The target is a type II toxin-antitoxin system PemK/MazF family toxin.

Target sequence: MVRVNPGDVVLLPFPLDSEAEEPYKKRPVLVVGAEGRGPDEALVVVMVTGNPHRYARPRPGDVPLSDWQSVGLARESTVRSRRFWSAESAHVVHRIGAVSDATLETVRDLIVAIVRPSTTVNQAQTNGVG

Starting minibinder sequence: RLSRRERIDRFFAAMKSPGRPKLSEEEVRRFFRDSAEDAADRLIRLGFPPEELREYAREVAEEFAEEFLALQ

Predicted complex (target, then binder):
């Protein structure tokens, strides 16, 4: 069992490795949150990609990791906050490292922003109370 | 009704079978939809905004499913 915390980058099985002969391969993901205890602990994770085009030209919700070496990744990598997924702590192969607290906060804020896009028209100044 | 772990394990077991049959579009979409609903419920319990999150999670699940089906 590998201990896992929000902000960790871990290696776990992921079904969308389009480059492999098998549709199932272990890939790095960023842990956004964890729930439960022990072997039943579940994770919400977001995709980490080493695609150089994504690193060079991030799209909305992407967070390029300029500190990828300090995190422990093998190459320039990007967190894709839009691509979140439910995973199992029990499936974690090992912990690669962790992003900064600031990066984790940015990713969480981007998830919020995606689901509640900022509107400057009707709501910005008047939403103070329920 | 299967637990989240049981659903994931069954999906991966089906994909690992030698000479595996292609999963139907319906099976793939259901898997990713169920997984997205689990993720959304978990984010909500962690304090993320609830109603828009579920709808957005379904959109993400459709994107995952489309990518998976394109590779089959």
């Amino acid at each position: 069992m590998v201990r896992v915390n929000p902000g960790d980058v871990v290696l776990l099985p992921f079904p969308l490795d389009s480059e492999a002969e098998e549709p199932y391969k272990k890939r790095p993901v960023l842990v956004v949150g964890a729930e439960g205890r022990g072997p039943d602990e579940a994770l919400v994770v977001v995709m980490v990609t080493g695609n150089p085009h994504r690193y060079a030209r991030p799209r909305p919700g992407d967070v390029p990791l300029s500190d990828w070496q300090s995190v422990g990744l093998a190459r320039e990598s990007t967190v894709r906050s839009r691509r979140f997924w439910s995973a199992e702590s029990a499936h974690v192969v090992h912990r690669i490292g962790a992003v900064s607290d600031a990066t984790l906060e940015t990713v969480r804020d981007l998830i919020v922003a995606i689901v509640r896009p900022s509107t400057t028209v009707n709501q910005a100044q008047t939403n103070g109370v329920g | 009704r299967l637990s989240r772990r049981e659903r994931i394990d069954r999906f991966f077991a089906a994909m690992k079978s030698p000479g595996r049959p292609k999963l139907s579009e319906e099976e793939v979409r259901r898997f990713f939809r169920d997984s997205a609903e689990d993720a959304a419920d978990r984010l909500i319990r962690l304090g993320f905004p609830p109603e828009e999150l579920r709808e957005y999670a379904r959109e993400v699940a459709e994107e995952f499913a489309e990518e998976f089906l394109a590779l089959q």

All structures and effects of edits are inferred from computed predictions, not measured.

## Mutant 1: Y56I

The binder's Tyr56, in helix 3, hydrogen-bonds to target Arg82 and rests against Phe84, Ile114 and Val115. Does Y56I damage the interface?

No, predicted binding improves greatly, and this mutant becomes the current lead. Ile56 keeps only target Val115, while binder Val60 reaches target Arg82 and helix 2 loses contacts with target Trp85. A smaller hydrophobic side chain may let the helices settle more favorably.

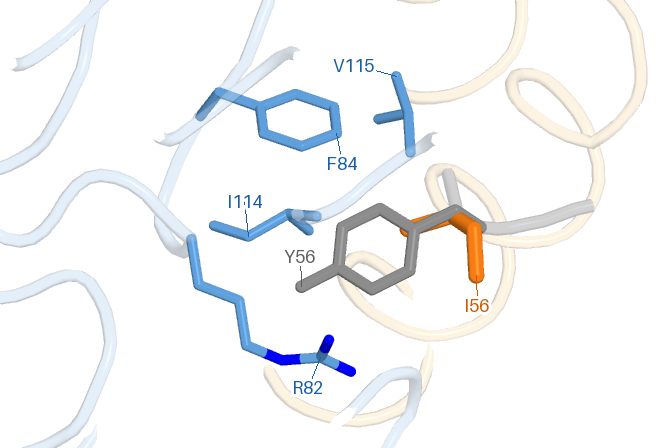
Y56I near target Arg82, Phe84, Ile114 and Val115, with the old side chain gray, the new one orange and target residues blue. The close-ups each come from a single predicted structure, whose polar contacts are dashed; a bond that most other predictions lack is treated as absent in the text.

## Mutant 2: E59S

Glu59, in the binder's helix 3, only grazes target Arg82. Can E59S be ordered without fear of losing binding?

No, binding is expected to drop sharply, so the edit is discarded. Ser59 also grazes Arg82, and the contacts do not explain the loss. The negative charge may matter near that arginine.

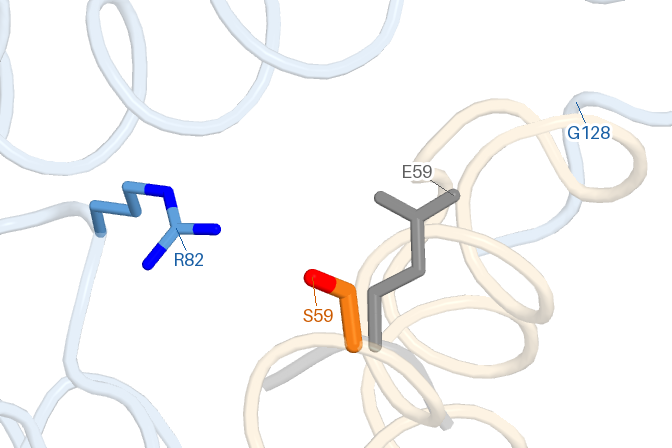
E59S with target Arg82 and Gly128.

## Mutant 3: K16Y, F64Q, E67D

Binder Lys16, in helix 1, touches target Tyr24. In helix 3, Phe64 contacts target Phe14, Arg83 and Trp85, while binder Glu67 forms a salt bridge with target Arg83 and hydrogen-bonds to Ser18's backbone. What do K16Y, F64Q and E67D do together?

They severely impair modelled binding, and none is kept. Tyr16 adds target Pro23, but Gln64 and Asp67 hold only target Arg83. Lost aromatic packing is a plausible cause, though no edit is isolated.

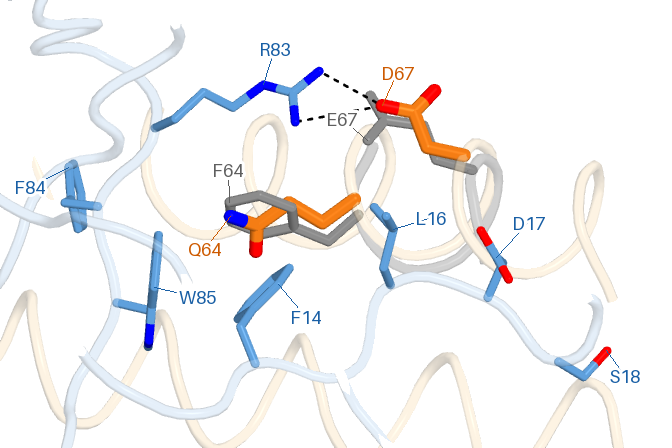
F64Q and E67D with target Phe14, Ser18, Arg83 and Trp85.

## Mutant 4: R5N

Arg5, in binder helix 1, pairs with target Asp40, hydrogen-bonds to Pro39's backbone and touches Glu88 and Ala90. Does R5N reduce the binder's hold?

Yes, the predicted hold weakens, and the current lead stands. Asn5 merely brushes target Glu88, probably lacking the length and positive charge that suit this acidic patch.

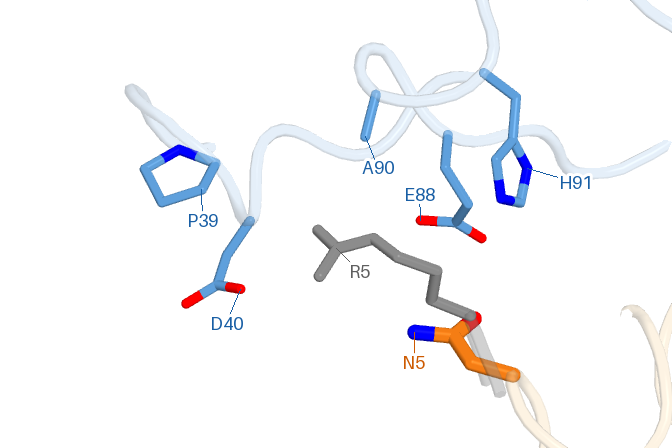
R5N with target Pro39, Asp40, Glu88 and Ala90.

## Mutant 5: F48M

The binder's loop residue Phe48 lies against Arg108, Ile111 and Val112 on a target helix. True or false: would F48M boost affinity?

False; computed affinity goes down, so Phe48 stays. Met48 keeps target Ile111 and Val112 but loses Arg108. The broad ring likely covers this surface better than a flexible chain does.

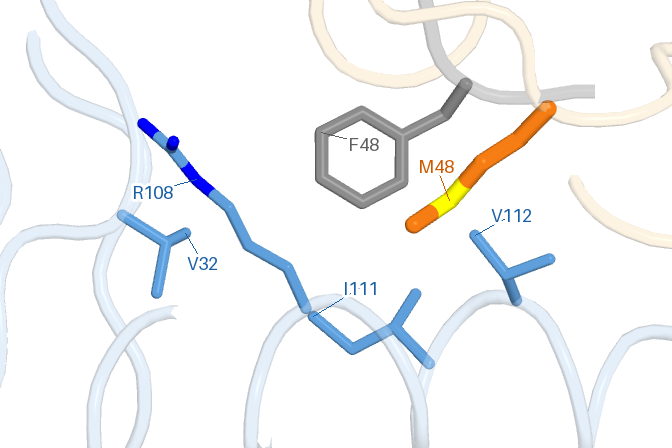
F48M with target Arg108, Ile111 and Val112.

## Mutant 6: P49A

Pro49, in the same binder loop, contacts target Val112 and Val115. Does P49A harm the interface?

No, binding is predicted to hold, though the edit is not adopted. Ala49 only skims Val112, which suggests that proline's packing and rigidity are dispensable, or are offset by new helix 2 hydrogen bonds to target Ser86.

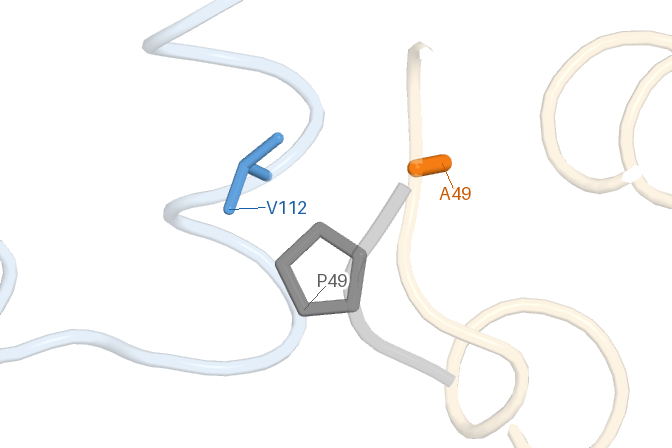
P49A near target Val112, with the old binder laid onto the new pose.

## Mutant 7: R1M

Arg1, at the binder's N-terminus, makes no consistent target contact. Is R1M safe to order?

Yes, binding is expected to hold steady, and the current lead is unchanged. Met1 finds no stable partner either, so the charge here probably matters little.

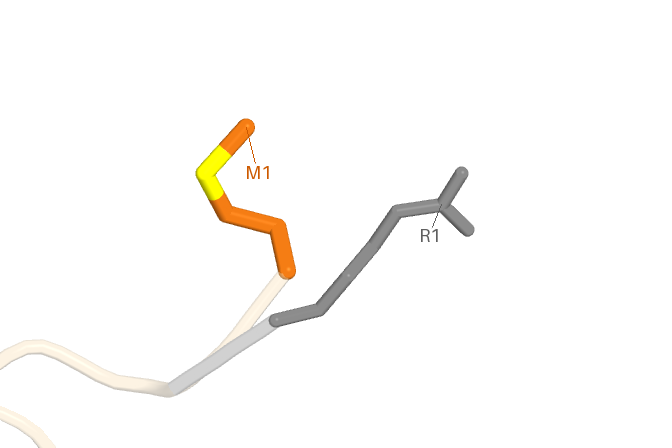
R1M, with no target residue near enough to draw.

## Mutant 8: E59Y

Binder Glu59 sits in helix 3, just within reach of target Arg82. What does E59Y do to binding?

It strongly impairs predicted binding and is set aside. Tyr59 has no lasting target contact, and binder Val60 loses Arg82. Serine and tyrosine differ greatly in size yet both fare badly, which points to the lost charge.

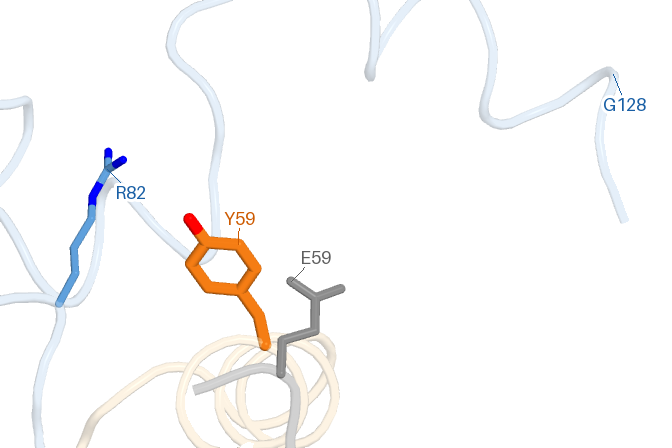
E59Y with target Arg82 and Gly128.

## Mutant 9: L43G, R45N, A57Y

In binder helix 2, Leu43 meets target Val44 and Phe84, and Arg45 forms a salt bridge with target Glu35. Binder Ala57, in helix 3, also touches Phe84. Do L43G, R45N and A57Y loosen the hold?

Yes, the modelled hold is far weaker, and all are dropped. The binder cannot be placed reliably, so its new contacts are unknown. Glycine may sacrifice packing and helix stability, asparagine removes a charge, and tyrosine may crowd Phe84, but their effects cannot be separated.

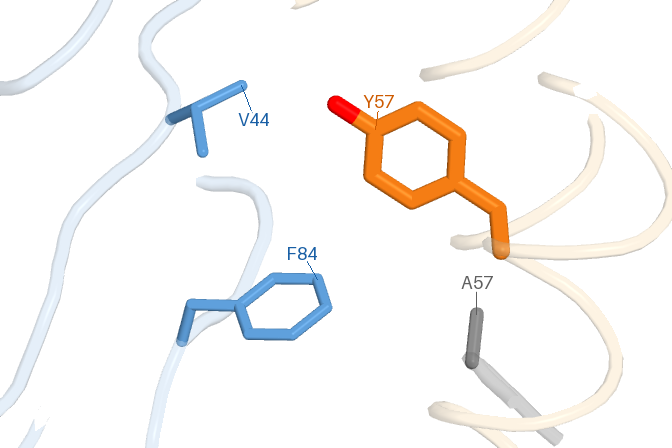
A57Y with target Val44 and Phe84.

## Mutant 10: R4Y

Arg4, in binder helix 1, forms a salt bridge with target Glu88. Is it true that R4Y would raise affinity?

No, predicted affinity falls steeply, so Arg4 remains. Tyr4 makes only glancing contact with target Ser86 and Glu88, and binder Arg5 loses its bond to target Pro39. Breaking the charge pair probably loosens this end of the helix.

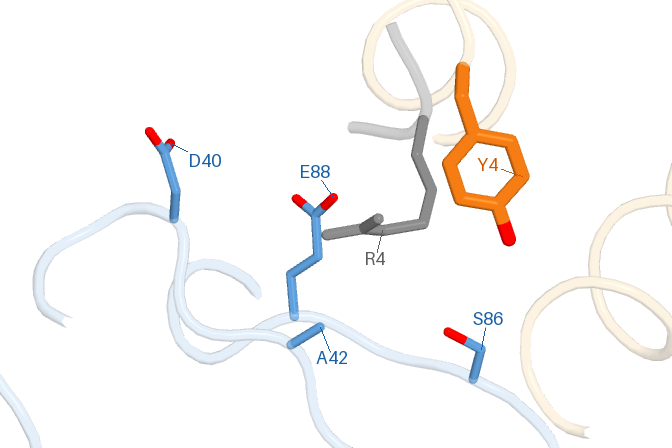
R4Y with target Asp40, Ser86 and Glu88.

## Mutant 11: L71I

Leu71, at the end of binder helix 3, leans on target Leu16. Does L71I damage the interface?

No, computed binding is about the same, and the current lead keeps leucine. Ile71 touches target Pro23 instead, apparently trading one hydrophobic contact for a comparable one.

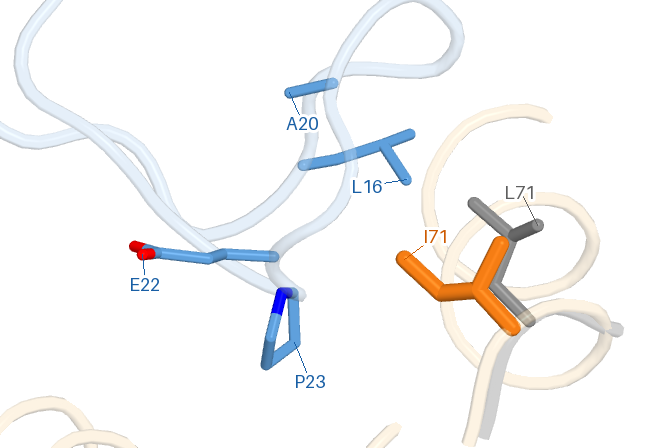
L71I with target Leu16 and Pro23.

## Mutant 12: E67T

From helix 3, binder Glu67 pairs with target Arg83 and hydrogen-bonds to Ser18's backbone. Can E67T be ordered without risk to binding?

No, predicted binding drops, and Glu67 is retained. Thr67 touches target Leu16 but loses both polar interactions, presumably because it is short and neutral.

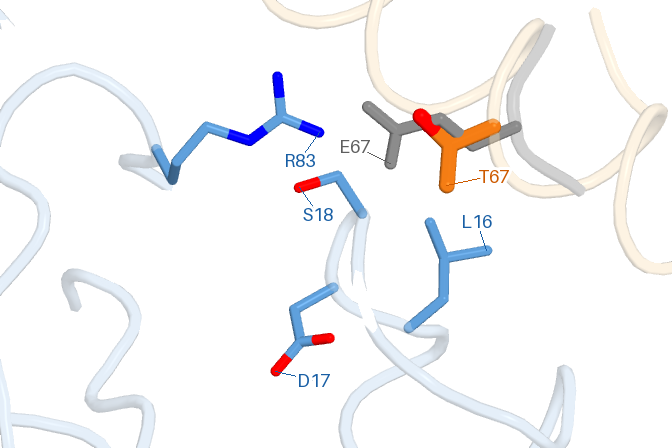
E67T with target Leu16, Ser18 and Arg83.

## Mutant 13: A39W

Ala39, in binder helix 2, sits against target Trp85 and Ser86. How does A39W affect binding?

It greatly impairs modelled binding and is not kept. No trustworthy arrangement of the complex emerges. The helix probably runs too close to the target's strand to admit an indole ring.

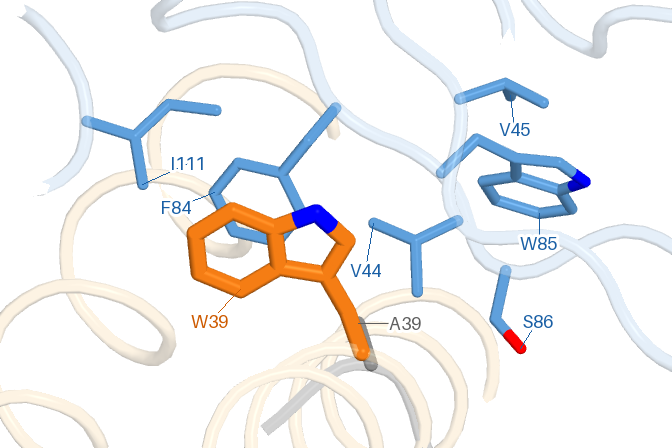
A39W with target Val44, Phe84, Trp85 and Ser86.

## Mutant 14: R42Y

Binder Arg42, in helix 2, forms a salt bridge with target Glu35 and touches Ala42 and Val44. Does R42Y weaken the hold?

Yes, the predicted hold is much reduced, leaving the current lead in place. Tyr42 contacts target Gly33, Ala34, Glu35 and Val44 and hydrogen-bonds to Ala34's backbone, but binder Leu46, Phe48 and Pro49 all lose packing. The ring may gain its contacts by displacing its neighbors.

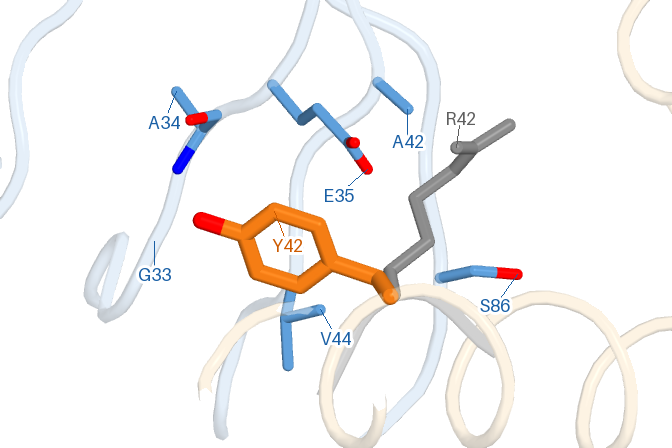
R42Y with target Gly33, Ala34, Glu35 and Val44.

## Mutant 15: S35L

Ser35, in binder helix 2, lightly brushes target Trp85 and Ser86. True or false: would S35L boost affinity?

True, computed affinity goes up, and S35L joins Y56I in the current lead. Leu35 nestles against Trp85, its backbone hydrogen-bonds to Ser86's backbone, and binder Arg4 and Asp38 also bond to Ser86. Leucine's hydrophobic reach and preference for helices may seat this segment better.

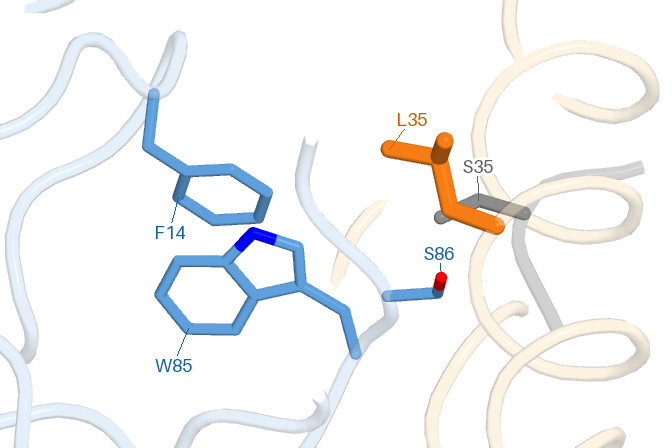
S35L with target Phe14, Trp85 and Ser86.

## Mutant 16: K16R

Lys16, in binder helix 1, lies against target Tyr24. Does K16R hurt the interface?

No, binding is expected to stay level, and the edit is not carried forward. Arg16 adds a hydrogen bond to Tyr24 and contact with target Pro23. These seem to add little, perhaps because water competes for the bond.

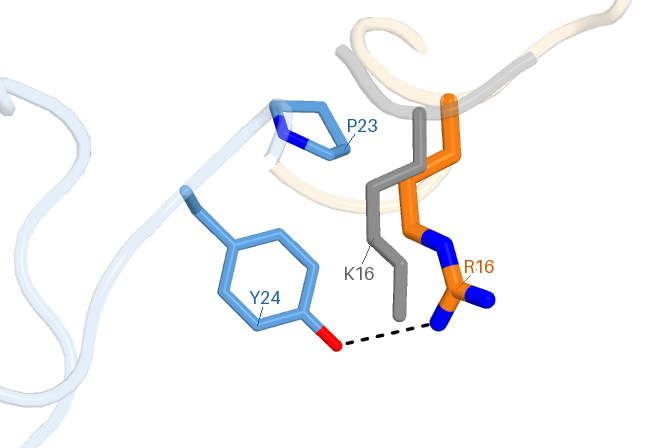
K16R with target Pro23 and Tyr24.

## Mutant 17: R4L, D38R, F64W

Binder Arg4 bonds to target Ser86 and Glu88, and Asp38, in binder helix 2, also hydrogen-bonds to Ser86. Binder Phe64 contacts target Phe14, Leu16, Arg83 and Trp85. Are R4L, D38R and F64W safe to order together?

No, predicted binding drops heavily, and none is retained. Leu4 and Arg38 lose those polar bonds, while Trp64 keeps its partners and adds target Phe84. Losing Arg4 is a plausible cause, given R4Y, but the other edits may contribute.

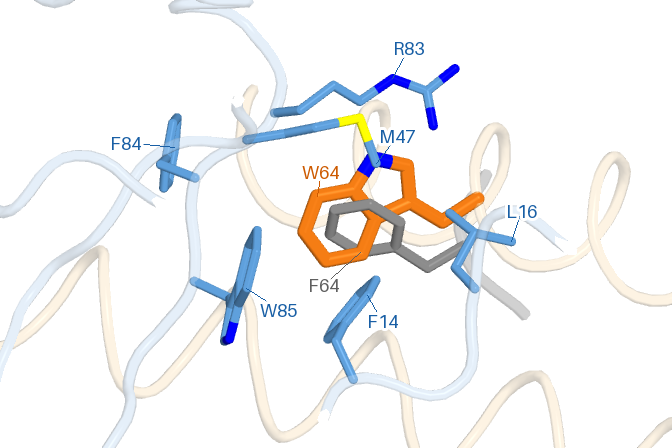
F64W with target Phe14, Leu16, Arg83, Phe84 and Trp85.

## Mutant 18: R5K, F12M, R42I

In binder helix 1, Arg5 now touches target Glu88 and His91, and Phe12 meets target Pro13 and Pro15. Binder Arg42 pairs with target Glu35 and contacts Ala42 and Val44. What do R5K, F12M and R42I do to binding?

They enhance predicted binding, and all enter the current lead. Lys5 stays positive and adds target Ala90, Met12 swaps target Pro13 for Tyr24, and Ile42 touches target Glu35 and Val44 without a salt bridge. That bridge therefore seems dispensable, although no single edit can take the credit.

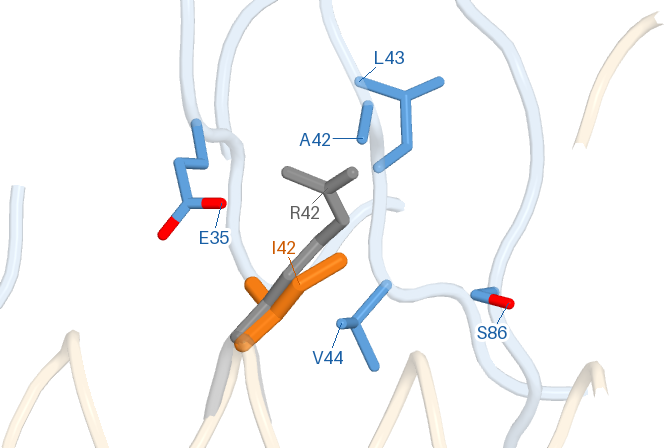
R42I with target Glu35, Ala42 and Val44.

## Mutant 19: A39Y

Binder Ala39 now contacts target Val44, Phe84, Trp85 and Ser86. Does A39Y reduce the hold?

Yes, the modelled hold is far weaker, so alanine stays. Tyr39 hydrogen-bonds to Trp85's backbone but loses Val44, and the contacts of binder helix 1 shift. As with tryptophan, the ring is probably too bulky for this close approach.

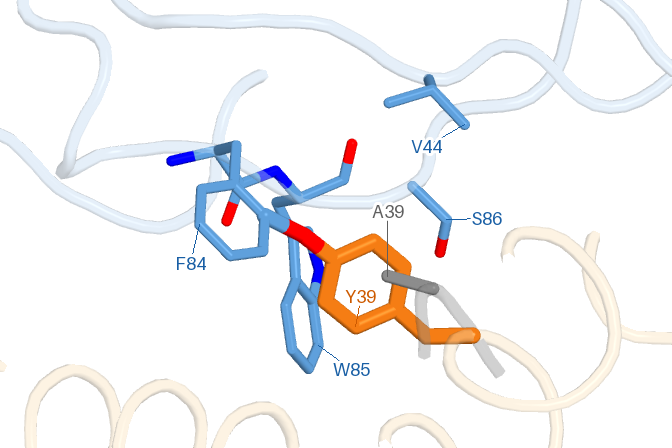
A39Y with target Val44, Phe84, Trp85 and Ser86.

## What this target wants

The best design overall is mutant 18, which carries R5K, F12M, S35L, R42I and Y56I. It is predicted to bind far better than the starting design, with a confidently modelled interface.

Final sequence: RLSRKERIDRFMAAMKSPGRPKLSEEEVRRFFRDLAEDAADILIRLGFPPEELREIAREVAEEFAEEFLALQ

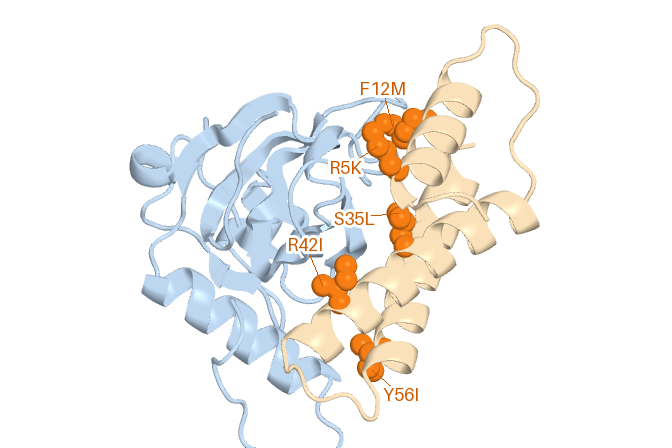
The final complex, with the target pale blue, the binder pale orange and side chains that differ from the start as orange spheres.

The predictions favor a closely fitted hydrophobic face over target Val44 and the strand from Phe84 to Ser86. On the binder, that means a tiny Ala39, flanked by Leu35 and Leu43, with isoleucine acceptable at 42. Isoleucine is strongly preferred to tyrosine at binder position 56, beside target Val115. Phenylalanine suits binder position 48, against the target's helix, and probably 64, near target Phe14 and Trp85.

Around this face, the predictions favor complementary charges: binder Arg4 and a long, positive residue at 5 near target Glu88, and glutamates at 59 and 67 facing target Arg82 and Arg83. Binder positions 1, 16, 49 and 71 tolerate the single edits tried. The changes to avoid are large rings at 39, tyrosine at 42 and removal of those complementary charges, even where they appear to make little contact.